Interviewer: The target is Dictyostelium discoideum PSF1 (gins1), a probable subunit of the GINS DNA replication complex, and the binder is an antibody Fv.

Target: MFTKTAIELIKELRGTDSIPHYNDTSIKATIDEMIALYEDLIKTITEHKEQKKEPFYLQHAITFHNSINRDKRCILAYLNERLNRIKEYRWSSGQSLLPDQLKERLSQNEIQFFSEYDKILTEYNSKVGLDLTIDPQPPKELYIEVRVIKELGEVVLNSGCTVNLNLNTTHFLKRSDITNLVKNGSLEHII

Starting design: VH: QVQLVQSGAEVKKPGASVKVSCKAFGYTFTGYNMHWVRQAPGQGLEWVGWIYPNSGDTTYAQKFQGRVTMTRDTSISTAYMELSRLRSDDTAVYYCARQVDSWRNLGFYFDYWGQGTMVTVSS VL: DIQMTQSPSSVSASVGDRVTIACRASQNIGNYLNWYQQRPGKAPQLLIYKASRLQSGVPSRFSGSGSGTDFTLTINSLQPEDFATYYCQQYWSYPWTFGGGTKLEIK

This is the structural model for those sequences.
Amino acid sequence: MFTKTAIELIKELRGTDSIPHYNDTSIKATIDEMIALYEDLIKTITEHKEQKKEPFYLQHAITFHNSINRDKRCILAYLNERLNRIKEYRWSSGQSLLPDQLKERLSQNEIQFFSEYDKILTEYNSKVGLDLTIDPQPPKELYIEVRVIKELGEVVLNSGCTVNLNLNTTHFLKRSDITNLVKNGSLEHII
Amino acid sequence: QVQLVQSGAEVKKPGASVKVSCKAFGYTFTGYNMHWVRQAPGQGLEWVGWIYPNSGDTTYAQKFQGRVTMTRDTSISTAYMELSRLRSDDTAVYYCARQVDSWRNLGFYFDYWGQGTMVTVSS
Amino acid sequence: DIQMTQSPSSVSASVGDRVTIACRASQNIGNYLNWYQQRPGKAPQLLIYKASRLQSGVPSRFSGSGSGTDFTLTINSLQPEDFATYYCQQYWSYPWTFGGGTKLEIK
């Protein structure tokens, strides 16, 4: 029966509250079905006009037309719900970047959509002076990665530990031990 | 009840291949990524990769790329991991693990694990 | 690859003690971090996902905190069943990587 593949797309999506892998194969199959149904619709109309013999051609034409519209609605609903879940991710995570596994689930157009959506949110948050997507819990970064910008050599930290801070070397150090060195430009916080 | 049952222990010589199976029960097998994680004796956990049973798509850790093949048979709800050109440092317990997404909380984690399959590679 | 460094590698404690296990990522992973418990001869079991969220069925004496690069697992009032090896695991970037483990032993 027509529209089976399109309905399975919707079922896949409703079977989880996560975002499943983009089902390019089933989308293509549904579009191919729509094309075939359109060709059948045109043939049905043309044959009736030329031969004027088929007593139920309207029922056939209506079936093809309704099947095309159902396939179209299913594809649009699938794509729209996926976009809604991508927006939900951006709001819930507060992050401008996608983890690898989530990126693999998305189509190129969906990745582009996320990028543009992030840009809009970042621009809006900048104008209002707030990040509306920030997790209300404060981050706990006890240790940060820093790059040495000015040669400091051997330094004794507040904790009593001795470290060798040579130019362009990278270190994982307790934030409280090195706050002043970051502030004065001797160390650069690496994200 | 969700359960993952793995094939039995294997002893192999260097250069051989091993294929470990993981049969899934109690859930829709095709709806969840299946991961493989190994643990050498007395060592920590090492991620090998995953397969999405619905499509057969895979992602492997670079360390195993070219030696590992993950497959599945959806008719019997079974995932497979095959590791070729075995070396003595491939001696480990190999686990399958089902990934679950907690989208509301943005968690991706392994909620059920197989019992593990010991693969011993020795001359 | 993102290296996950756990500290300490082992700890001895008594029933009723409070234990804290640290995990540090080699780069910022947000809060995309899980904690697993592994008993000898058994597969790991999830305790905490997304750095701080307790899995269903896990006792409330377990808690997790942290974001970015520094994370902790805290066990309040140790019970006999808590003596196991604990692993942190990041899921931000492939390959997904585990910490080296922390073995919690009875004193």
């Amino acid at each position: 029966m027509f529209t089976k593949t399109a309905i399975e797309l919707i079922k896949e999506l409703r079977g989880t509250d996560s975002i499943p892998h983009y089902n390019d194969t089933s989308i293509k199959a549904t579009i191919d079905e729509m094309i075939a149904l359109y060709e059948d619709l045109i043939k049905t109309i043309t044959e009736h006009k030329e031969q004027k013999k088929e007593p139920f051609y309207l029922q056939h034409a209506i079936t093809f037309h309704n099947s095309i519209n159902r396939d179209k609605r299913c594809i649009l609903a699938y794509l729209n719900e996926r976009l809604n879940r991508i927006k939900e991710y951006r709001w819930s995570s507060g992050q401008s970047l996608l983890p690898d596994q989530l990126k693999e689930r998305l189509s190129q157009n969906e990745i582009q959509f996320f990028s543009e959506y992030d840009k809009i949110l970042t621009e809006y948050n900048s104008k209002v002076g707030l990040d509306l997507t920030i997790d209300p819990q404060p981050p706990k970064e006890l240790y940060i990665e820093v790059r040495v910008i000015k040669e400091l050599g051997e330094v004794v930290l507040n904790s009593g530990c001795t470290v060798n801070l040579n130019l362009n070397t990278t270190h994982f150090l307790k934030r409280s031990d090195i706050t002043n060195l970051v502030k004065n430009g001797s160390l650069e916080h690496i994200i | 009840q969700v359960q993952l049952v793995q094939s039995g222990a294997e002893v192999k010589k260097p250069g051989a291949s091993v294929k470990v199976s993981c049969k899934a029960f109690g859930y829709t097998f095709t709806g969840y990524n299946m991961h493989w994680v190994r643990q050498a004796p007395g060592q920590g956990l090492e991620w090998v990769g995953w397969i999405y049973p619905n499509s057969g798509d895979t992602t492997y850790a670079q360390k195993f790329q070219g030696r590992v093949t993950m497959t599945r048979d959806t008719s019997i709800s079974t995932a497979y991991m095959e590791l070729s050109r075995l070396r003595s440092d491939d001696t480990a317990v190999y686990y399958c693990a089902r990934q679950v997404d907690s989208w509301r909380n943005l968690g991706f984690y392994f909620d059920y694990w197989g019992q593990g399959t010991m693969v011993t590679v020795s001359s | 690859d993102i290296q996950m460094t756990q500290s300490p590698s082992s700890v001895s404690a008594s029933v009723g003690d409070r234990v804290t296990i640290a995990c540090r990522a080699s780069q910022n992973i947000g809060n995309y971090l899980n904690w697993y418990q592994q008993r000898p001869g058994k597969a790991p079991q999830l305790l905490i996902y997304k750095a701080s969220r307790l899995q269903s069925g896990v006792p409330s004496r377990f808690s997790g905190s942290g974001s970015g690069t520094d994370f902790t697992l805290t066990i309040n009032s140790l019970q006999p069943e808590d003596f196991a090896t604990y692993y942190c695991q990041q899921y931000w970037s492939y390959p997904w990587t585990f910490g080296g483990g922390t073995k919690l032993e009875i004193k």

How does it sit?

Designer: Numbering sequentially along each chain, heavy W103 lies against target D17, S18, I19, R85, Y89 and L102, while heavy D101 pairs with target R105. Light CDR3 follows target L97 through Q101 and reaches E104. All structures and binding effects here are predictions, not measurements, and may be mistaken.

Interviewer: Call the best design so far the template. What does heavy Y52S+W103V with light N28Y do?

Designer: Predicted affinity is about unchanged, but the antibody docks differently. Heavy S52 loses the tyrosine's contact with target H21, heavy V103 moves to target K53, F56, Y57 and H60, and light Y28 hydrogen-bonds to target E39. This says little about valine in the original site, and the template stays.

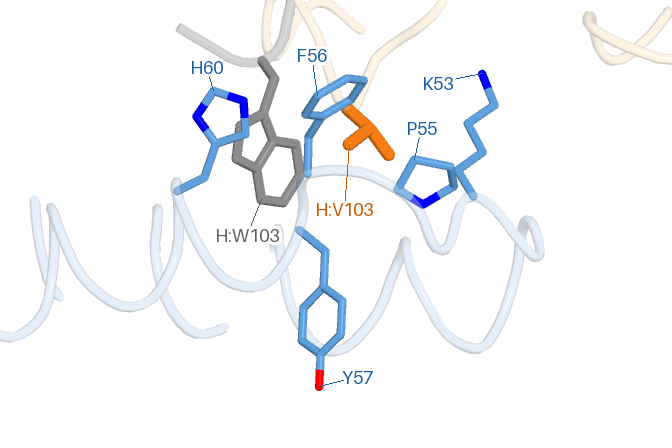
Heavy W103V near target K53, F56, Y57 and H60, with the old binder overlaid on the new pose, the old side chain gray, the new orange and target residues blue. These views use one predicted model apiece and draw its polar contacts as dashes; only those that persist from model to model count as bonds in the text.

Interviewer: And heavy Q99N with light Y94T?

Designer: Predicted affinity is far lower. In the template, heavy Q99 hydrogen-bonds to target Q101, and light Y94 spans target D100, Q101 and E104. Shorter side chains may not reach, but no reliable pose emerges, and neither mutation can be singled out.

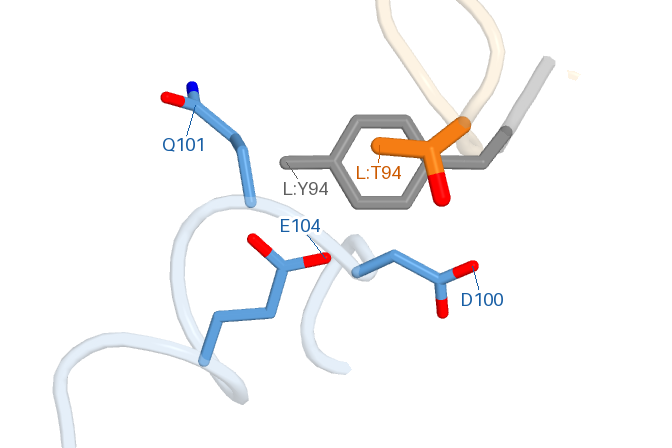
Light Y94T with target D100, Q101 and E104.

Interviewer: What about heavy N33G+W103N with light W96S?

Designer: That is predicted to diminish binding greatly, leaving the docking uncertain. Heavy N33 only grazes target Q101, so I suspect the lost rings: heavy W103 in its broad site and light W96 against target Q101.

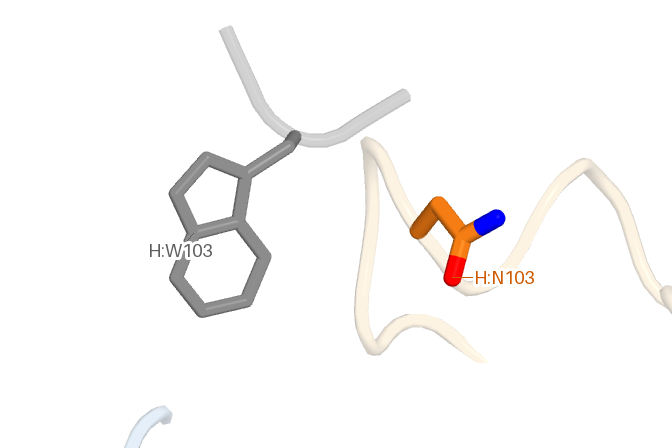
Heavy W103N in overlay, with no target residue near enough to draw.

Interviewer: How does heavy N33Y+T59K with light N28D fare?

Designer: Predicted affinity is higher, and this becomes the template. Heavy Y33 rests against target Q101 and R105, hydrogen-bonding to the latter. Heavy K59 forms a salt bridge with target E104, which threonine hardly reached. Light 28 makes no lasting contact either way, so the longer heavy side chains probably explain the gain, though neither is tested alone.

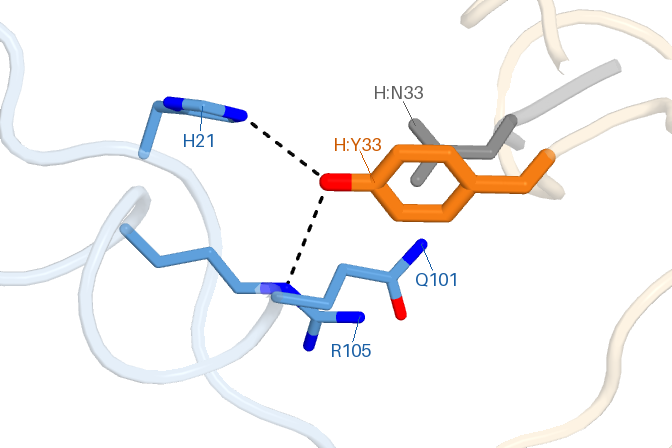
Heavy N33Y with target H21, Q101 and R105.

Interviewer: What happens with heavy K59T+R104E and light D28N?

Designer: Predicted affinity is much lower, with no dependable pose. The mutations remove two salt bridges, heavy K59 to target E104 and heavy R104 to target E88, and the new glutamate may repel that acidic surface.

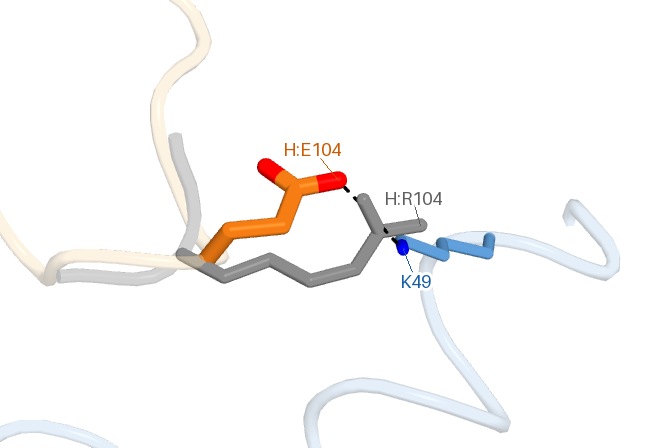
Heavy R104E in overlay, with target K49.

Interviewer: And heavy K59T+R104V with light D28N?

Designer: This too is predicted to diminish binding sharply. The same bridges go and the pose is again unsettled, so repulsion cannot be the whole explanation. The starting design docks with heavy T59 and light N28, which suggests that losing the arginine matters.

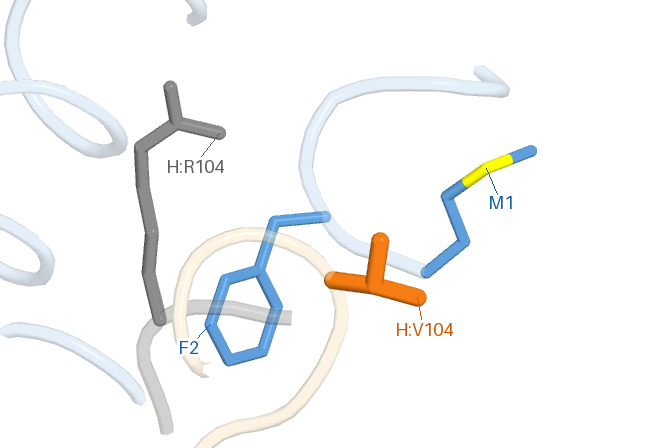
Heavy R104V in overlay, with target M1 and F2.

Interviewer: What does heavy L106V do alone?

Designer: Predicted affinity holds level. Valine keeps leucine's contacts with target Y89 and S93 and adds S92, but extra contacts need not mean a gain. The template stays.

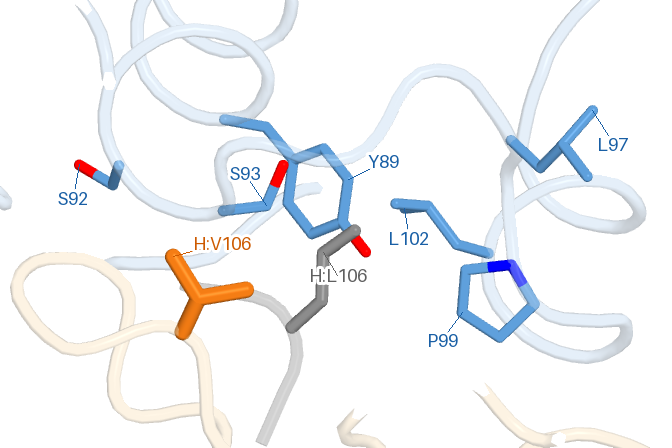
Heavy L106V with target Y89, S92 and S93.

Interviewer: And heavy L106A?

Designer: Alanine is predicted to boost binding and joins the template. It touches the same target residues as valine, but now the heavy W103 backbone hydrogen-bonds to target S92, and light N31 to the target S93 backbone. Heavy W103 also bonds to the target R85 backbone, as it does with valine. Perhaps the small methyl group lets neighboring loops settle closer.

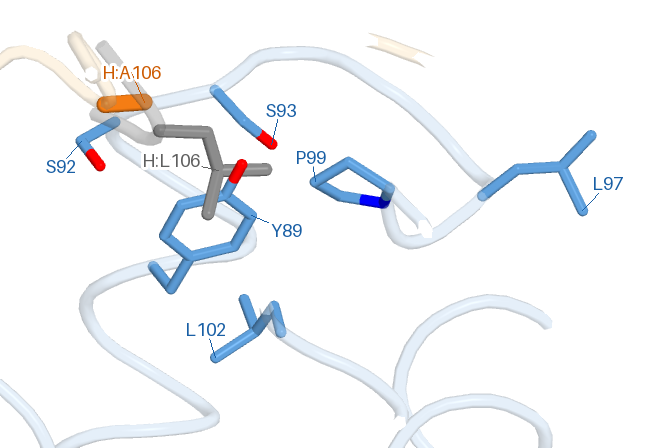
Heavy L106A with target Y89, S92 and S93.

Interviewer: How about heavy W103K with light G30L?

Designer: Predicted affinity is far lower, and the antibody cannot be placed reliably. Lysine gives up a broad ring and would bring positive charge near target R85. Leucine might also crowd target Q95, which light G30 just brushes. This trial cannot separate those effects.

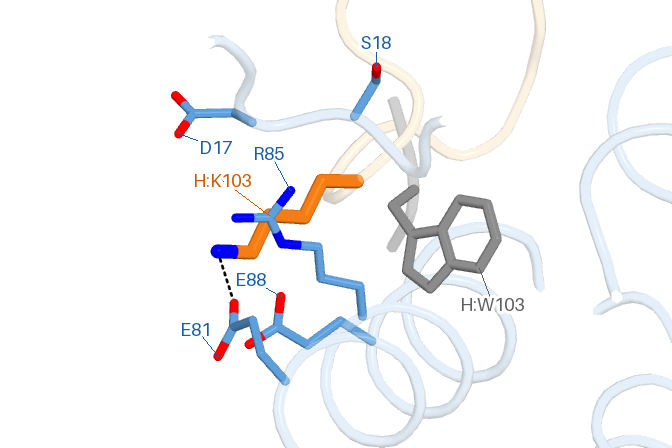
Heavy W103K in overlay, with target D17, S18, E81, R85 and E88.

Interviewer: What comes of heavy Q99T?

Designer: On its own, it is predicted to diminish binding greatly. The hydrogen bond to target Q101 disappears, as do the bond from heavy Y33 to target R105 and the bridge from heavy K59 to target E104. New contacts elsewhere do not compensate. Threonine seems too short to hold this region in place.

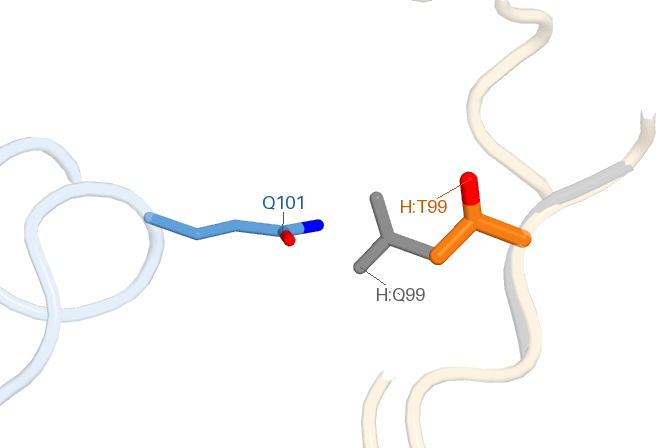
Heavy Q99T in overlay, with target Q101.

Interviewer: And heavy W103Y with light W92Y?

Designer: Predicted affinity is higher, so both enter the template. Heavy Y103 gives up target Y89 and L102 but gains a backbone-to-backbone hydrogen bond with target D17, which heavy S102 and R104 now engage too. Light Y92 keeps tryptophan's contacts along target L97 to D100, and heavy F108 meets target P99. The smaller rings may allow a closer fit, though the credit belongs to the pair.

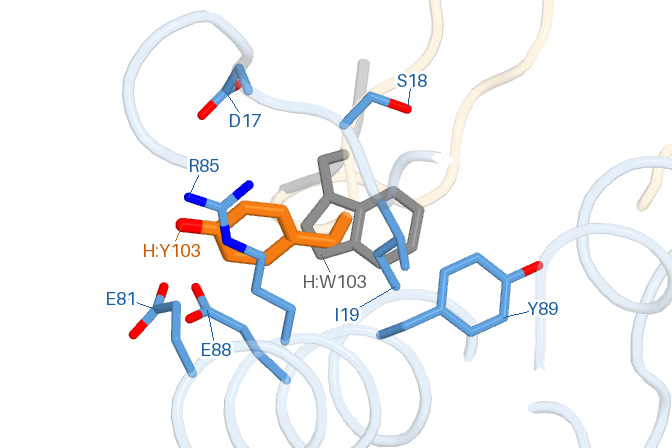
Heavy W103Y with target D17, S18, I19, R85 and E88.

Interviewer: What about heavy Q99Y?

Designer: There is little change in predicted affinity, so the template keeps glutamine. Tyrosine preserves the hydrogen bond to target Q101 and adds packing, but heavy Y33 loses target Q101 and R105. The gain and loss plausibly cancel.

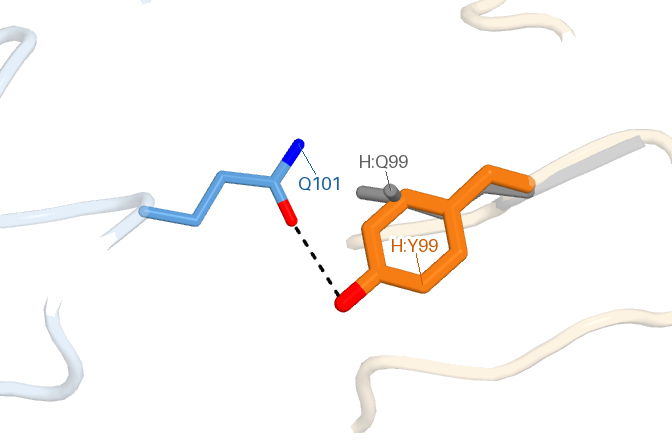
Heavy Q99Y in overlay, with target Q101.

Interviewer: How does light S93K compare?

Designer: Predicted affinity is similar, and serine stays. A salt bridge replaces the hydrogen bond to target D100, while heavy S102 and R104 lose their bonds to target D17 and other bonds form elsewhere. It looks like an even trade.

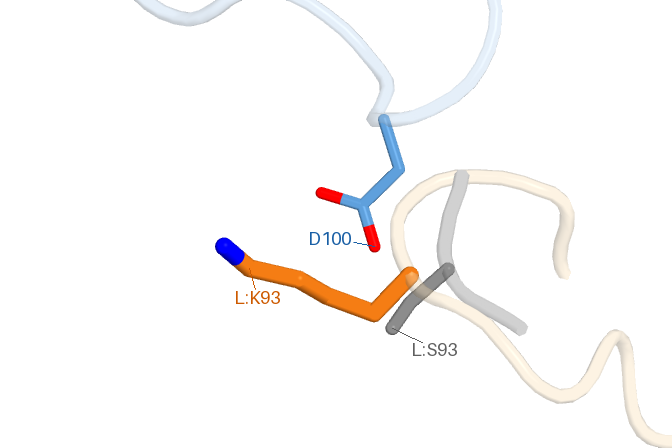
Light S93K with target D100.

Interviewer: And heavy W50S+Y103E?

Designer: The pair is predicted to diminish binding. The pose shifts, and neither new residue keeps hold of the target. Heavy W50 only skims target Q101 and E104, so the likelier cause is swapping the well-packed heavy Y103 for an acid near target D17 and E88.

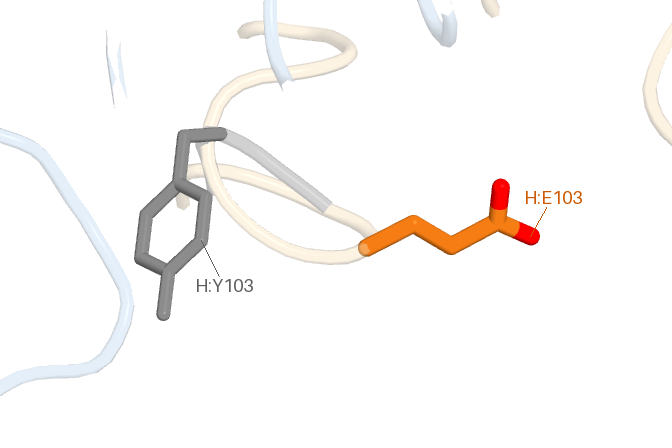
Heavy Y103E in overlay, with no target residue near enough to draw.

Interviewer: Which design is best overall?

Designer: The one carrying heavy N33Y+T59K+W103Y+L106A and light N28D+W92Y. Its predicted affinity is far higher than the starting design's, and its interface is modelled with confidence.

Final design: VH: QVQLVQSGAEVKKPGASVKVSCKAFGYTFTGYYMHWVRQAPGQGLEWVGWIYPNSGDTKYAQKFQGRVTMTRDTSISTAYMELSRLRSDDTAVYYCARQVDSYRNAGFYFDYWGQGTMVTVSS VL: DIQMTQSPSSVSASVGDRVTIACRASQDIGNYLNWYQQRPGKAPQLLIYKASRLQSGVPSRFSGSGSGTDFTLTINSLQPEDFATYYCQQYYSYPWTFGGGTKLEIK

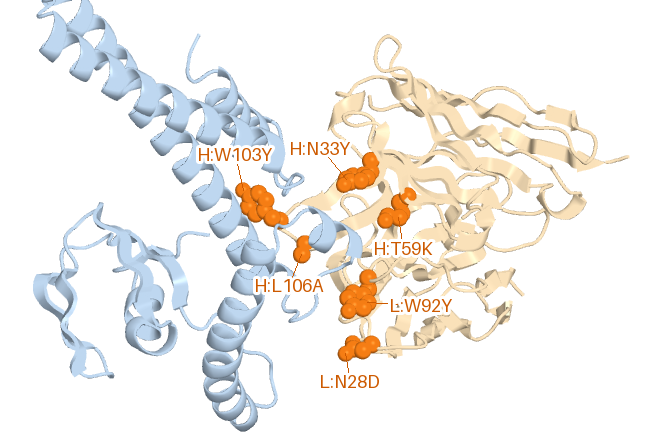
The final complex, with the target pale blue, the binder pale orange and side chains that differ from the start as orange spheres.

Interviewer: So what does this target want?

Designer: In this pose, the predictions favor an aromatic at heavy 103 against target D17 to I19 and R85, and a small alanine at heavy 106 beside target Y89, S92 and S93. Light Y32, Y92, Y94 and W96, with heavy Y33, lay rings along the stretch from target Q95 to R105. Heavy 99 appears to need enough length to hydrogen-bond to target Q101, which glutamine and tyrosine both supply. Charges are complementary: heavy R104 meets target D17 and E88, heavy K59 meets target E104, and heavy D101 meets target R105.

The predictions disfavor shortening heavy 99, along with combinations that strip those positive charges or put asparagine, lysine or glutamate at heavy 103. A new contact is best judged together with what its neighbors lose.